The surface that the binder covered on its target, an Hpt domain-containing protein from Salinimonas sediminis, was mostly helical: a patch of leucines, bordered by polar and charged side chains and reaching the end of the chain shown. The binder was a 126-residue nanobody. All structures and binding effects described here were computed, not measured.

Target sequence: MCFCRLTNVCIRLKQAAETNWRRPTNPLFVFLVENIMSELLPIWDQSGALQRLMNKEALLQRVLLMFLDQAEPRLMEIRADINQGRISQAKATTHMLKGSAGEVGAMRLHASLGRLEACLISEPARAADLYNTVAYNYQLFVNEAKHNA

Starting nanobody: EVQLQASGGGLVQAGGSLRLSCAASGRTEYIKTMAWFRQAPGKEREFVTAINWRSGSTSYTDSVKGRFTISRDNAKNTVYLEMNSLKPEDTAVYYCATIFAGVLGDYVDEDNYAYWGQGTQVTVSS

Modelled complex:
Amino acid sequence: MCFCRLTNVCIRLKQAAETNWRRPTNPLFVFLVENIMSELLPIWDQSGALQRLMNKEALLQRVLLMFLDQAEPRLMEIRADINQGRISQAKATTHMLKGSAGEVGAMRLHASLGRLEACLISEPARAADLYNTVAYNYQLFVNEAKHNA
Amino acid sequence: EVQLQASGGGLVQAGGSLRLSCAASGRTEYIKTMAWFRQAPGKEREFVTAINWRSGSTSYTDSVKGRFTISRDNAKNTVYLEMNSLKPEDTAVYYCATIFAGVLGDYVDEDNYAYWGQGTQVTVSS
Repeated sequence: MCFCRLTNVCIRLKQAAETNWRRPTNPLFVFLVENIMSELLPIWDQSGALQRLMNKEALLQRVLLMFLDQAEPRLMEIRADINQGRISQAKATTHMLKGSAGEVGAMRLHASLGRLEACLISEPARAADLYNTVAYNYQLFVNEAKHNA
Repeated sequence: EVQLQASGGGLVQAGGSLRLSCAASGRTEYIKTMAWFRQAPGKEREFVTAINWRSGSTSYTDSVKGRFTISRDNAKNTVYLEMNSLKPEDTAVYYCATIFAGVLGDYVDEDNYAYWGQGTQVTVSS
């Protein structure tokens, strides 16, 4: 039973499954499912982040501002390292930023950083496309943080 | 990071007026709420007033309603506290403080404020 039948996510998952039902390990099917599943994640899970910080509202604010101060420089480093073939450095920076995104509750960004990290190990030729997804999810988070104010 | 600079305190006679300022610098684009708290000698710090940065909605503790007015200048990242009809019991160090995006807690609770100014002394003589 589909609990998301009233959303585009359920429709897209059903369409992806109908396209790939005979080949469940098909890389295109896995890619489509992973992208669709990331849209189920909140852009910013404030309550989850707050709970992990022992409900300290002021601490979450400090963690948020520290993350925002460092995130753009780190993303620029990752892009430059990918473009120049410095895959080990790109992976290290991606791993660190993934941890920070999870701490602050940026769940879509966290998930896309995880996919980029794994891709840097196994399929570095696809890193630029996954980086673009990371950059998009970062912009969504920034906009959410500003407007949720 | 954010820094808050409170100013405008001083000595004034009962019935007089003062205007306090709190200027914010740093990552001010994420400010949700600016507030004033005060601490009289030997007492706990208490909420005085707050203003929502985007909507301009204000809140006041009962003892200052009708006498104090909070306002903002978002272009200067500054809030003001106009204090009129001052009483000796208004004597305190006045602190400005800020809440940033993502905080859903009660704005009268000082524990929900991440960044604080150094404070400015207000003394009302009888």

Numbering runs sequentially along each chain rather than following an antibody scheme. Substitutions always refer to the binder, and each variant was built on the current lead, initially the starting nanobody.

Judged against that lead, the Y30F, F100V variant had a far looser predicted hold, with no reliable placement on the target. Tyr30 in CDR1 had rested against target Leu65, Leu68, Ala145 and Lys146. Phe100 in CDR3 had contacted target Gln61 and Leu65, its backbone hydrogen-bonding to Gln61. A hydroxyl and an aromatic ring were removed together, so neither loss could be singled out.

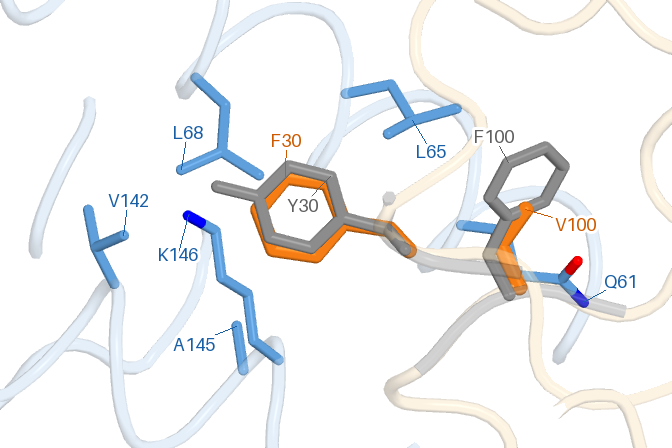
Y30F and F100V overlaid on the earlier pose near target Gln61, Leu65, Leu68 and Lys146, with old side chains gray, new ones orange and target residues blue. Throughout, dashed lines are the polar contacts of just the one model drawn; the description keeps to bonds found in a majority of the models.

Predicted binding by the R54Y, G105I, N112V variant trailed far behind the lead. Arg54 in CDR2 had hydrogen-bonded to the backbone of target Lys146, while the backbones of CDR3 residues Gly105 and Asn112 had bonded to target Glu57 and Gln61, respectively. No dependable pose remained. Branched side chains may have distorted the loop that presented those backbone groups.

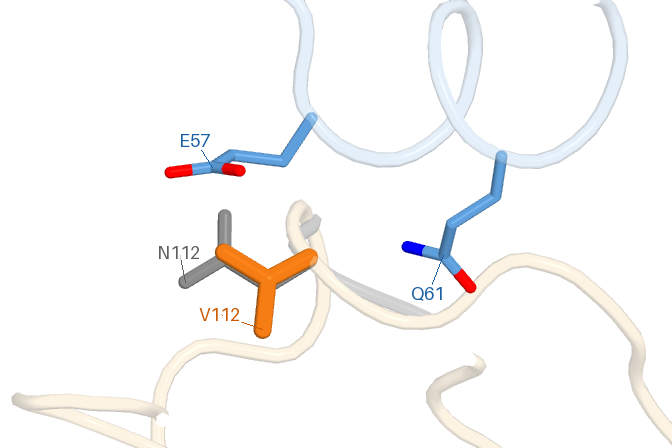
N112V overlaid on the earlier pose, beside target Glu57 and Gln61.

With L104F, N112Y and A114L, recognition was expected to deteriorate sharply. In CDR3, Leu104 had grazed target Gln46 and Glu57, Asn112 had leaned on Glu57, and Ala114 had sat against Ala58 and Gln61, its backbone bonded to Arg62. Every replacement was larger, so crowding could explain why the binder found no clear position.

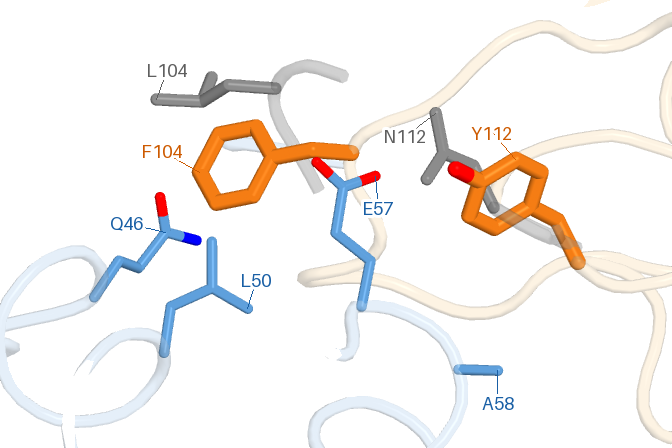
L104F and N112Y with target Gln46, Leu50, Glu57 and Ala58.

A114I alone gave a much looser modelled hold, again without a trustworthy pose. Alanine's methyl group had fitted close against target Ala58 and Gln61, and the result suggested too little room there for isoleucine.

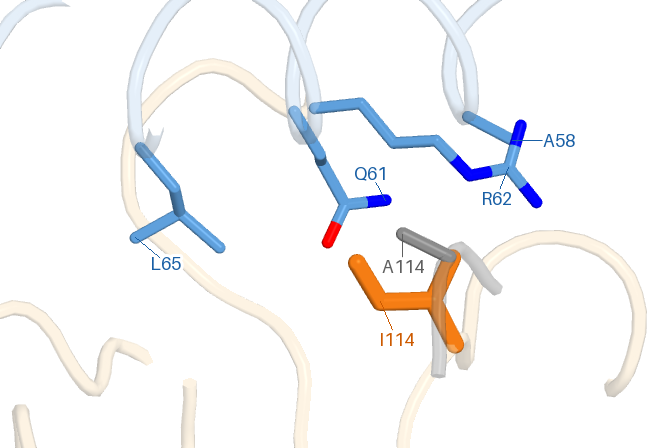
A114I with target Ala58, Gln61, Arg62 and Leu65.

Computed binding by the F100Y, G105S, Y115R variant fell below the lead's, and its placement was uncertain. The substitutions added a hydroxyl near target Leu65, gave a side chain to the glycine bonded to Glu57, and replaced a CDR3 ring lying against Arg62 and Leu65. Arginine might have been repelled by target Arg62, though that effect was not isolated.

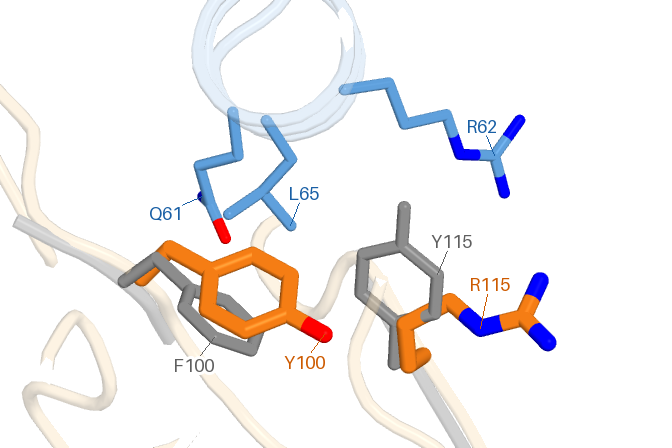
F100Y and Y115R with target Gln61, Arg62 and Leu65.

Under Y30E and A114M, predicted recognition deteriorated greatly, leaving no credible pose. Glutamate put a charge where the binder's tyrosine had covered target Leu65 and Leu68, and methionine added bulk at the alanine facing Ala58. Either could have been responsible.

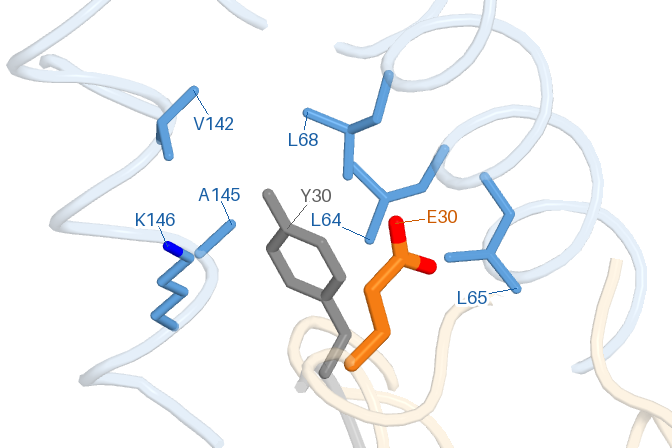
Y30E overlaid on the earlier pose, near target Leu64, Leu65, Leu68, Val142, Ala145 and Lys146.

The Y113F variant's computed hold was looser than the lead's. This CDR3 residue only brushed target Ala58, with or without its hydroxyl, so the contacts did not explain the decline.

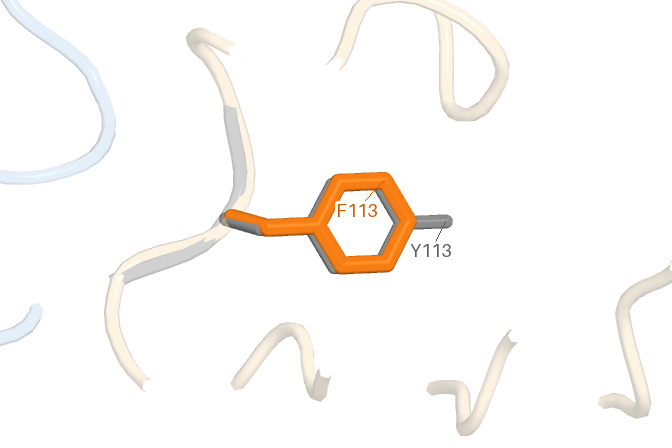
Y113F, with no target residue near enough to be drawn.

Binding by the R27I, E29W variant was predicted to trail the lead by a wide margin. In CDR1, Arg27 had formed a salt bridge with target Asp69, and Glu29 had lain against target Lys146. Hydrophobic replacements removed both complementary charges, plausibly explaining why no pose could be trusted.

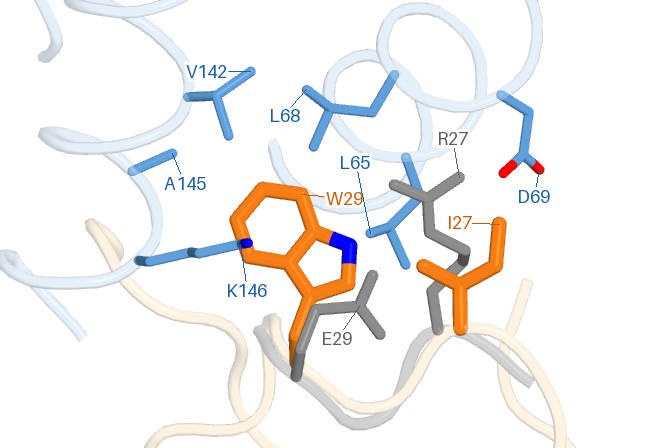
R27I and E29W overlaid on the earlier pose, near target Leu65, Leu68, Asp69 and Lys146.

With S55D, I99R and F100L, recognition was predicted to improve, and this variant became the current lead. Position 55 in CDR2 made no lasting target contact before or after, and position 99 in CDR3 still only skimmed Gln61. Leu100 retained phenylalanine's contacts with target Gln61 and Leu65, including the backbone bond, so a ring appeared unnecessary. Binder Arg54 gained a bond to the backbone of target His147, while Glu1 lost its bond to Asp69, and Ala101 and Val103 lost contact with Ala145 and Glu57, respectively. No single substitution could be credited.

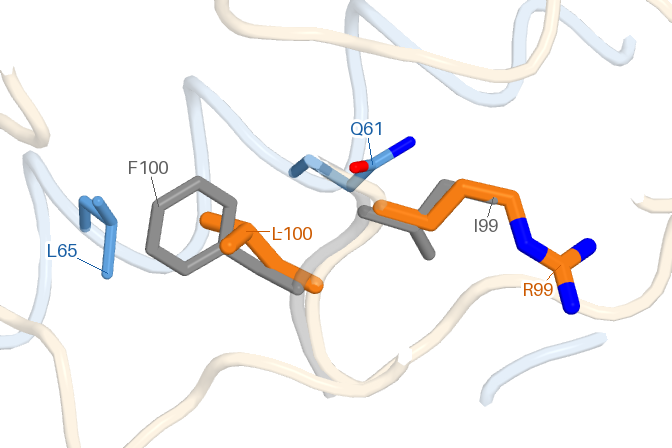
I99R and F100L with target Gln61 and Leu65.

Against this new lead, R27N left a far looser predicted hold and no reliable pose. Arg27 had stretched along target Leu65 and Leu68, hydrogen-bonded to the Leu68 backbone and paired with Asp69. Asparagine, though polar, probably lacked the necessary reach and charge.

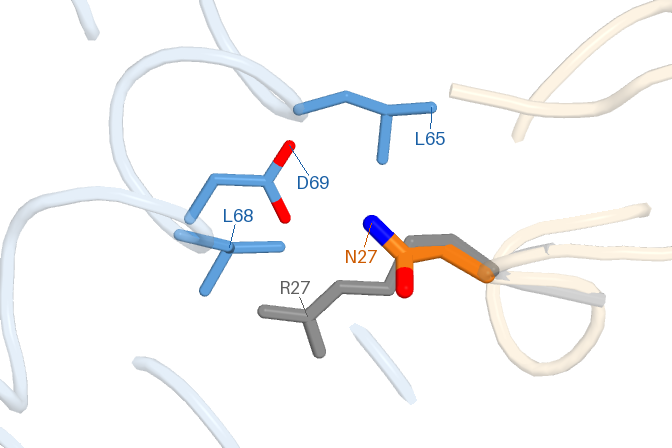
R27N overlaid on the earlier pose, beside target Leu65, Leu68 and Asp69.

Modelled binding by the K32N, R99N, G102W variant fell far short of the lead, with its placement unresolved. Lys32 in CDR1 had rested on target Ala149, Arg99 had grazed Gln61, and Gly102 in CDR3 had lightly touched Trp44, Gln46 and Glu57. Losing positive charges or inserting a rigid indole could each have hurt.

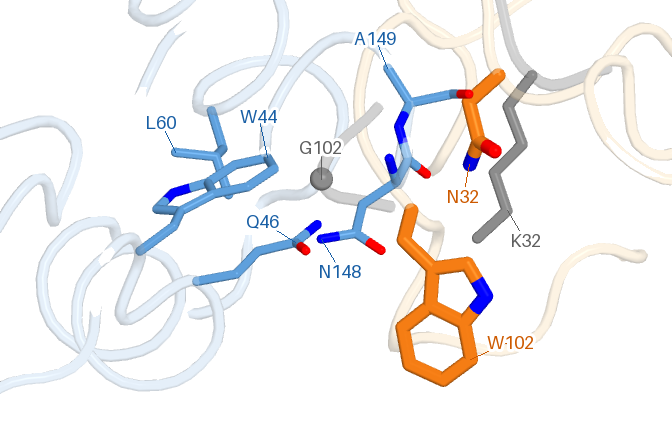
K32N and G102W with target Trp44, Gln46, Leu60, Asn148 and Ala149.

With K32M alone, expected recognition deteriorated severely, and no convincing pose emerged. Methionine roughly preserves lysine's shape but lacks its charged amine. That group therefore seemed important near target Ala149, perhaps for engaging nearby backbone oxygens.

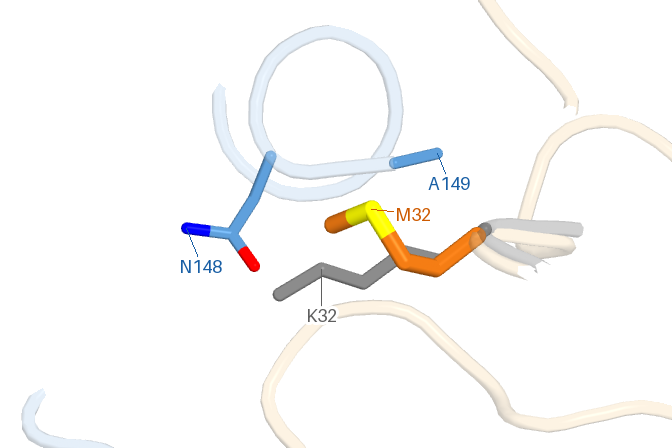
K32M overlaid on the earlier pose, beside target Asn148 and Ala149.

The I31V, L100F variant had a much looser computed hold than the lead. Shortening residue 31 in CDR1 removed a faint contact with target Ala149, while the restored Phe100 met Gln61 and Leu65 as leucine had. Binder Arg27 lost its bond to the Leu68 backbone, and Arg54 switched its backbone partner from His147 to Lys146. These modest shifts did not readily account for so large a drop.

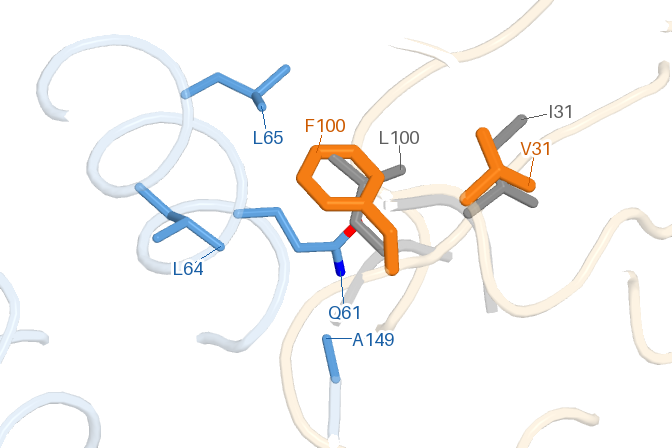
I31V and L100F with target Gln61, Leu64, Leu65 and Ala149.

Predicted binding by the R99T, G102R variant surpassed that of the lead, and both substitutions were carried forward. Thr99 settled against target Gln61, which arginine had only skimmed. Arg102 reached target Ala149 and hydrogen-bonded through its own backbone to Gln46, while binder Lys32 gained contact with Asn148. Together these gains apparently outweighed losing the Arg27 and Arg54 bonds to the target backbone and Tyr30's contact with Leu65. Position 102 could evidently accommodate a long, flexible side chain.

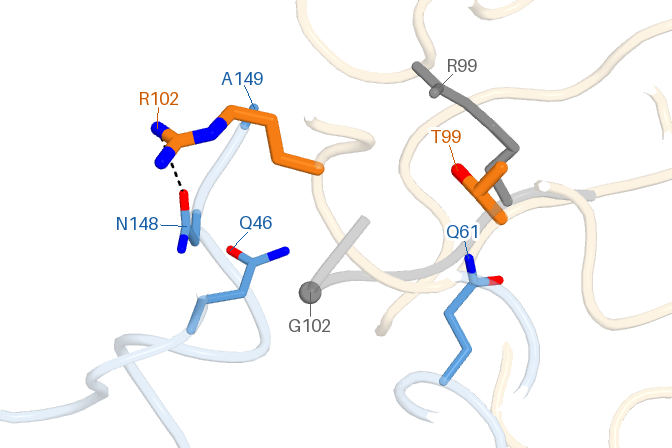
R99T and G102R with target Gln46, Gln61, Asn148 and Ala149, the old binder overlaid on the new pose.

With L100V, computed recognition improved, making this variant the current lead. Valine kept the contacts with target Gln61 and Leu65 and the backbone bond to Gln61. Binder Tyr30 regained Leu65 and Val103 regained Glu57, although Ala114 lost a backbone bond to Gln61. The smaller side chain may have let both loops settle closer. Valine's earlier poor showing alongside Y30F might thus have reflected the missing hydroxyl or the different surrounding sequence.

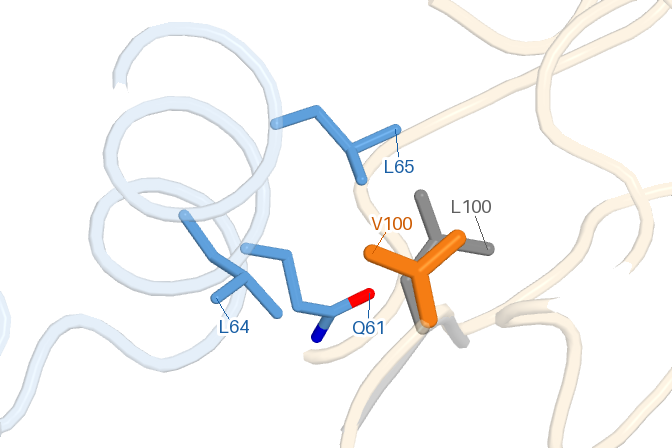
L100V with target Gln61, Leu64 and Leu65.

The N112Y, Y115D variant's predicted hold was far looser than the lead's. Tyr112 preserved asparagine's contact with target Glu57 and its backbone bond to Gln61, but Asp115 scarcely reached Leu65, where tyrosine had rested. Binder Thr99, Val103 and Leu104 lost contact with Gln61, Glu57 and Leu50, respectively, although Ala101 gained Gln61. A short, charged side chain probably covered leucine poorly, but Tyr112 may also have displaced the loop.

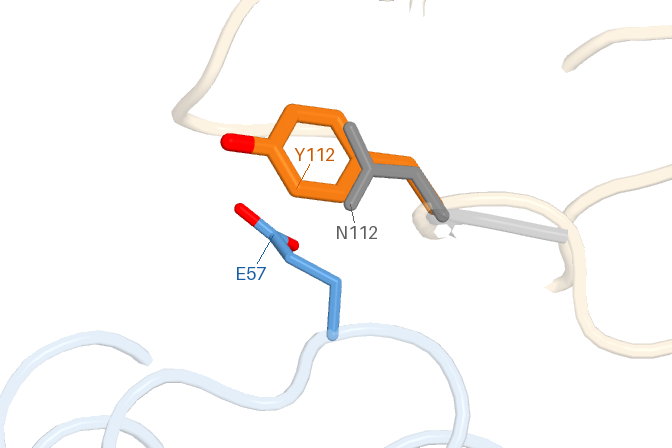
N112Y beside target Glu57.

The best design overall was therefore the L100V variant, which differed from the start by S55D, I99T, F100V and G102R. It had a confidently modelled interface and far better predicted binding than the starting nanobody.

Final sequence: EVQLQASGGGLVQAGGSLRLSCAASGRTEYIKTMAWFRQAPGKEREFVTAINWRDGSTSYTDSVKGRFTISRDNAKNTVYLEMNSLKPEDTAVYYCATTVARVLGDYVDEDNYAYWGQGTQVTVSS

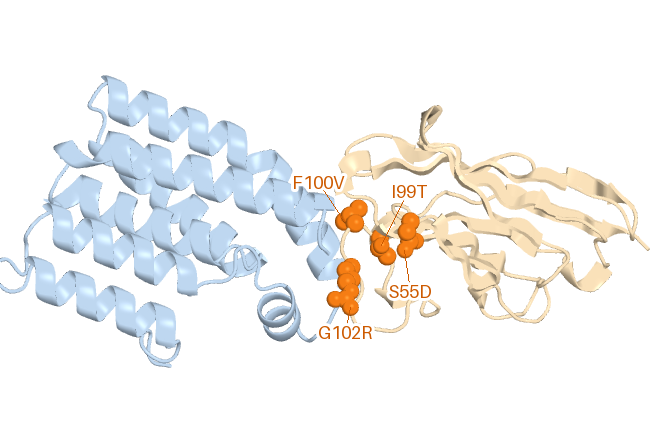
The final complex, with the target pale blue, the binder pale orange and side chains differing from the start shown as orange spheres.

In CDR1, the predictions favored a long, positive Arg27 for target Asp69, Tyr30 over target Leu65 and Leu68, Glu29 beside target Lys146, and Lys32, which in the final model hydrogen-bonded to the backbone of target Ala145 and Lys146. In CDR3, they favored compact Thr99 and Val100 against target Gln61, Arg102 reaching Ala149, a small Ala114 facing Ala58, and Tyr115 on Leu65. Binder Leu104, Gly105 and Asn112 supplied backbone bonds to target Glu57 and Gln61.

The clearest things to avoid, each predicted from a single substitution, were removing the charge at binder position 27 or 32, enlarging Ala114 and, less severely, stripping the hydroxyl from Tyr113. Replacing Tyr30, Gly105, Asn112 or Tyr115 was also disfavored, though only ever in combination with other changes.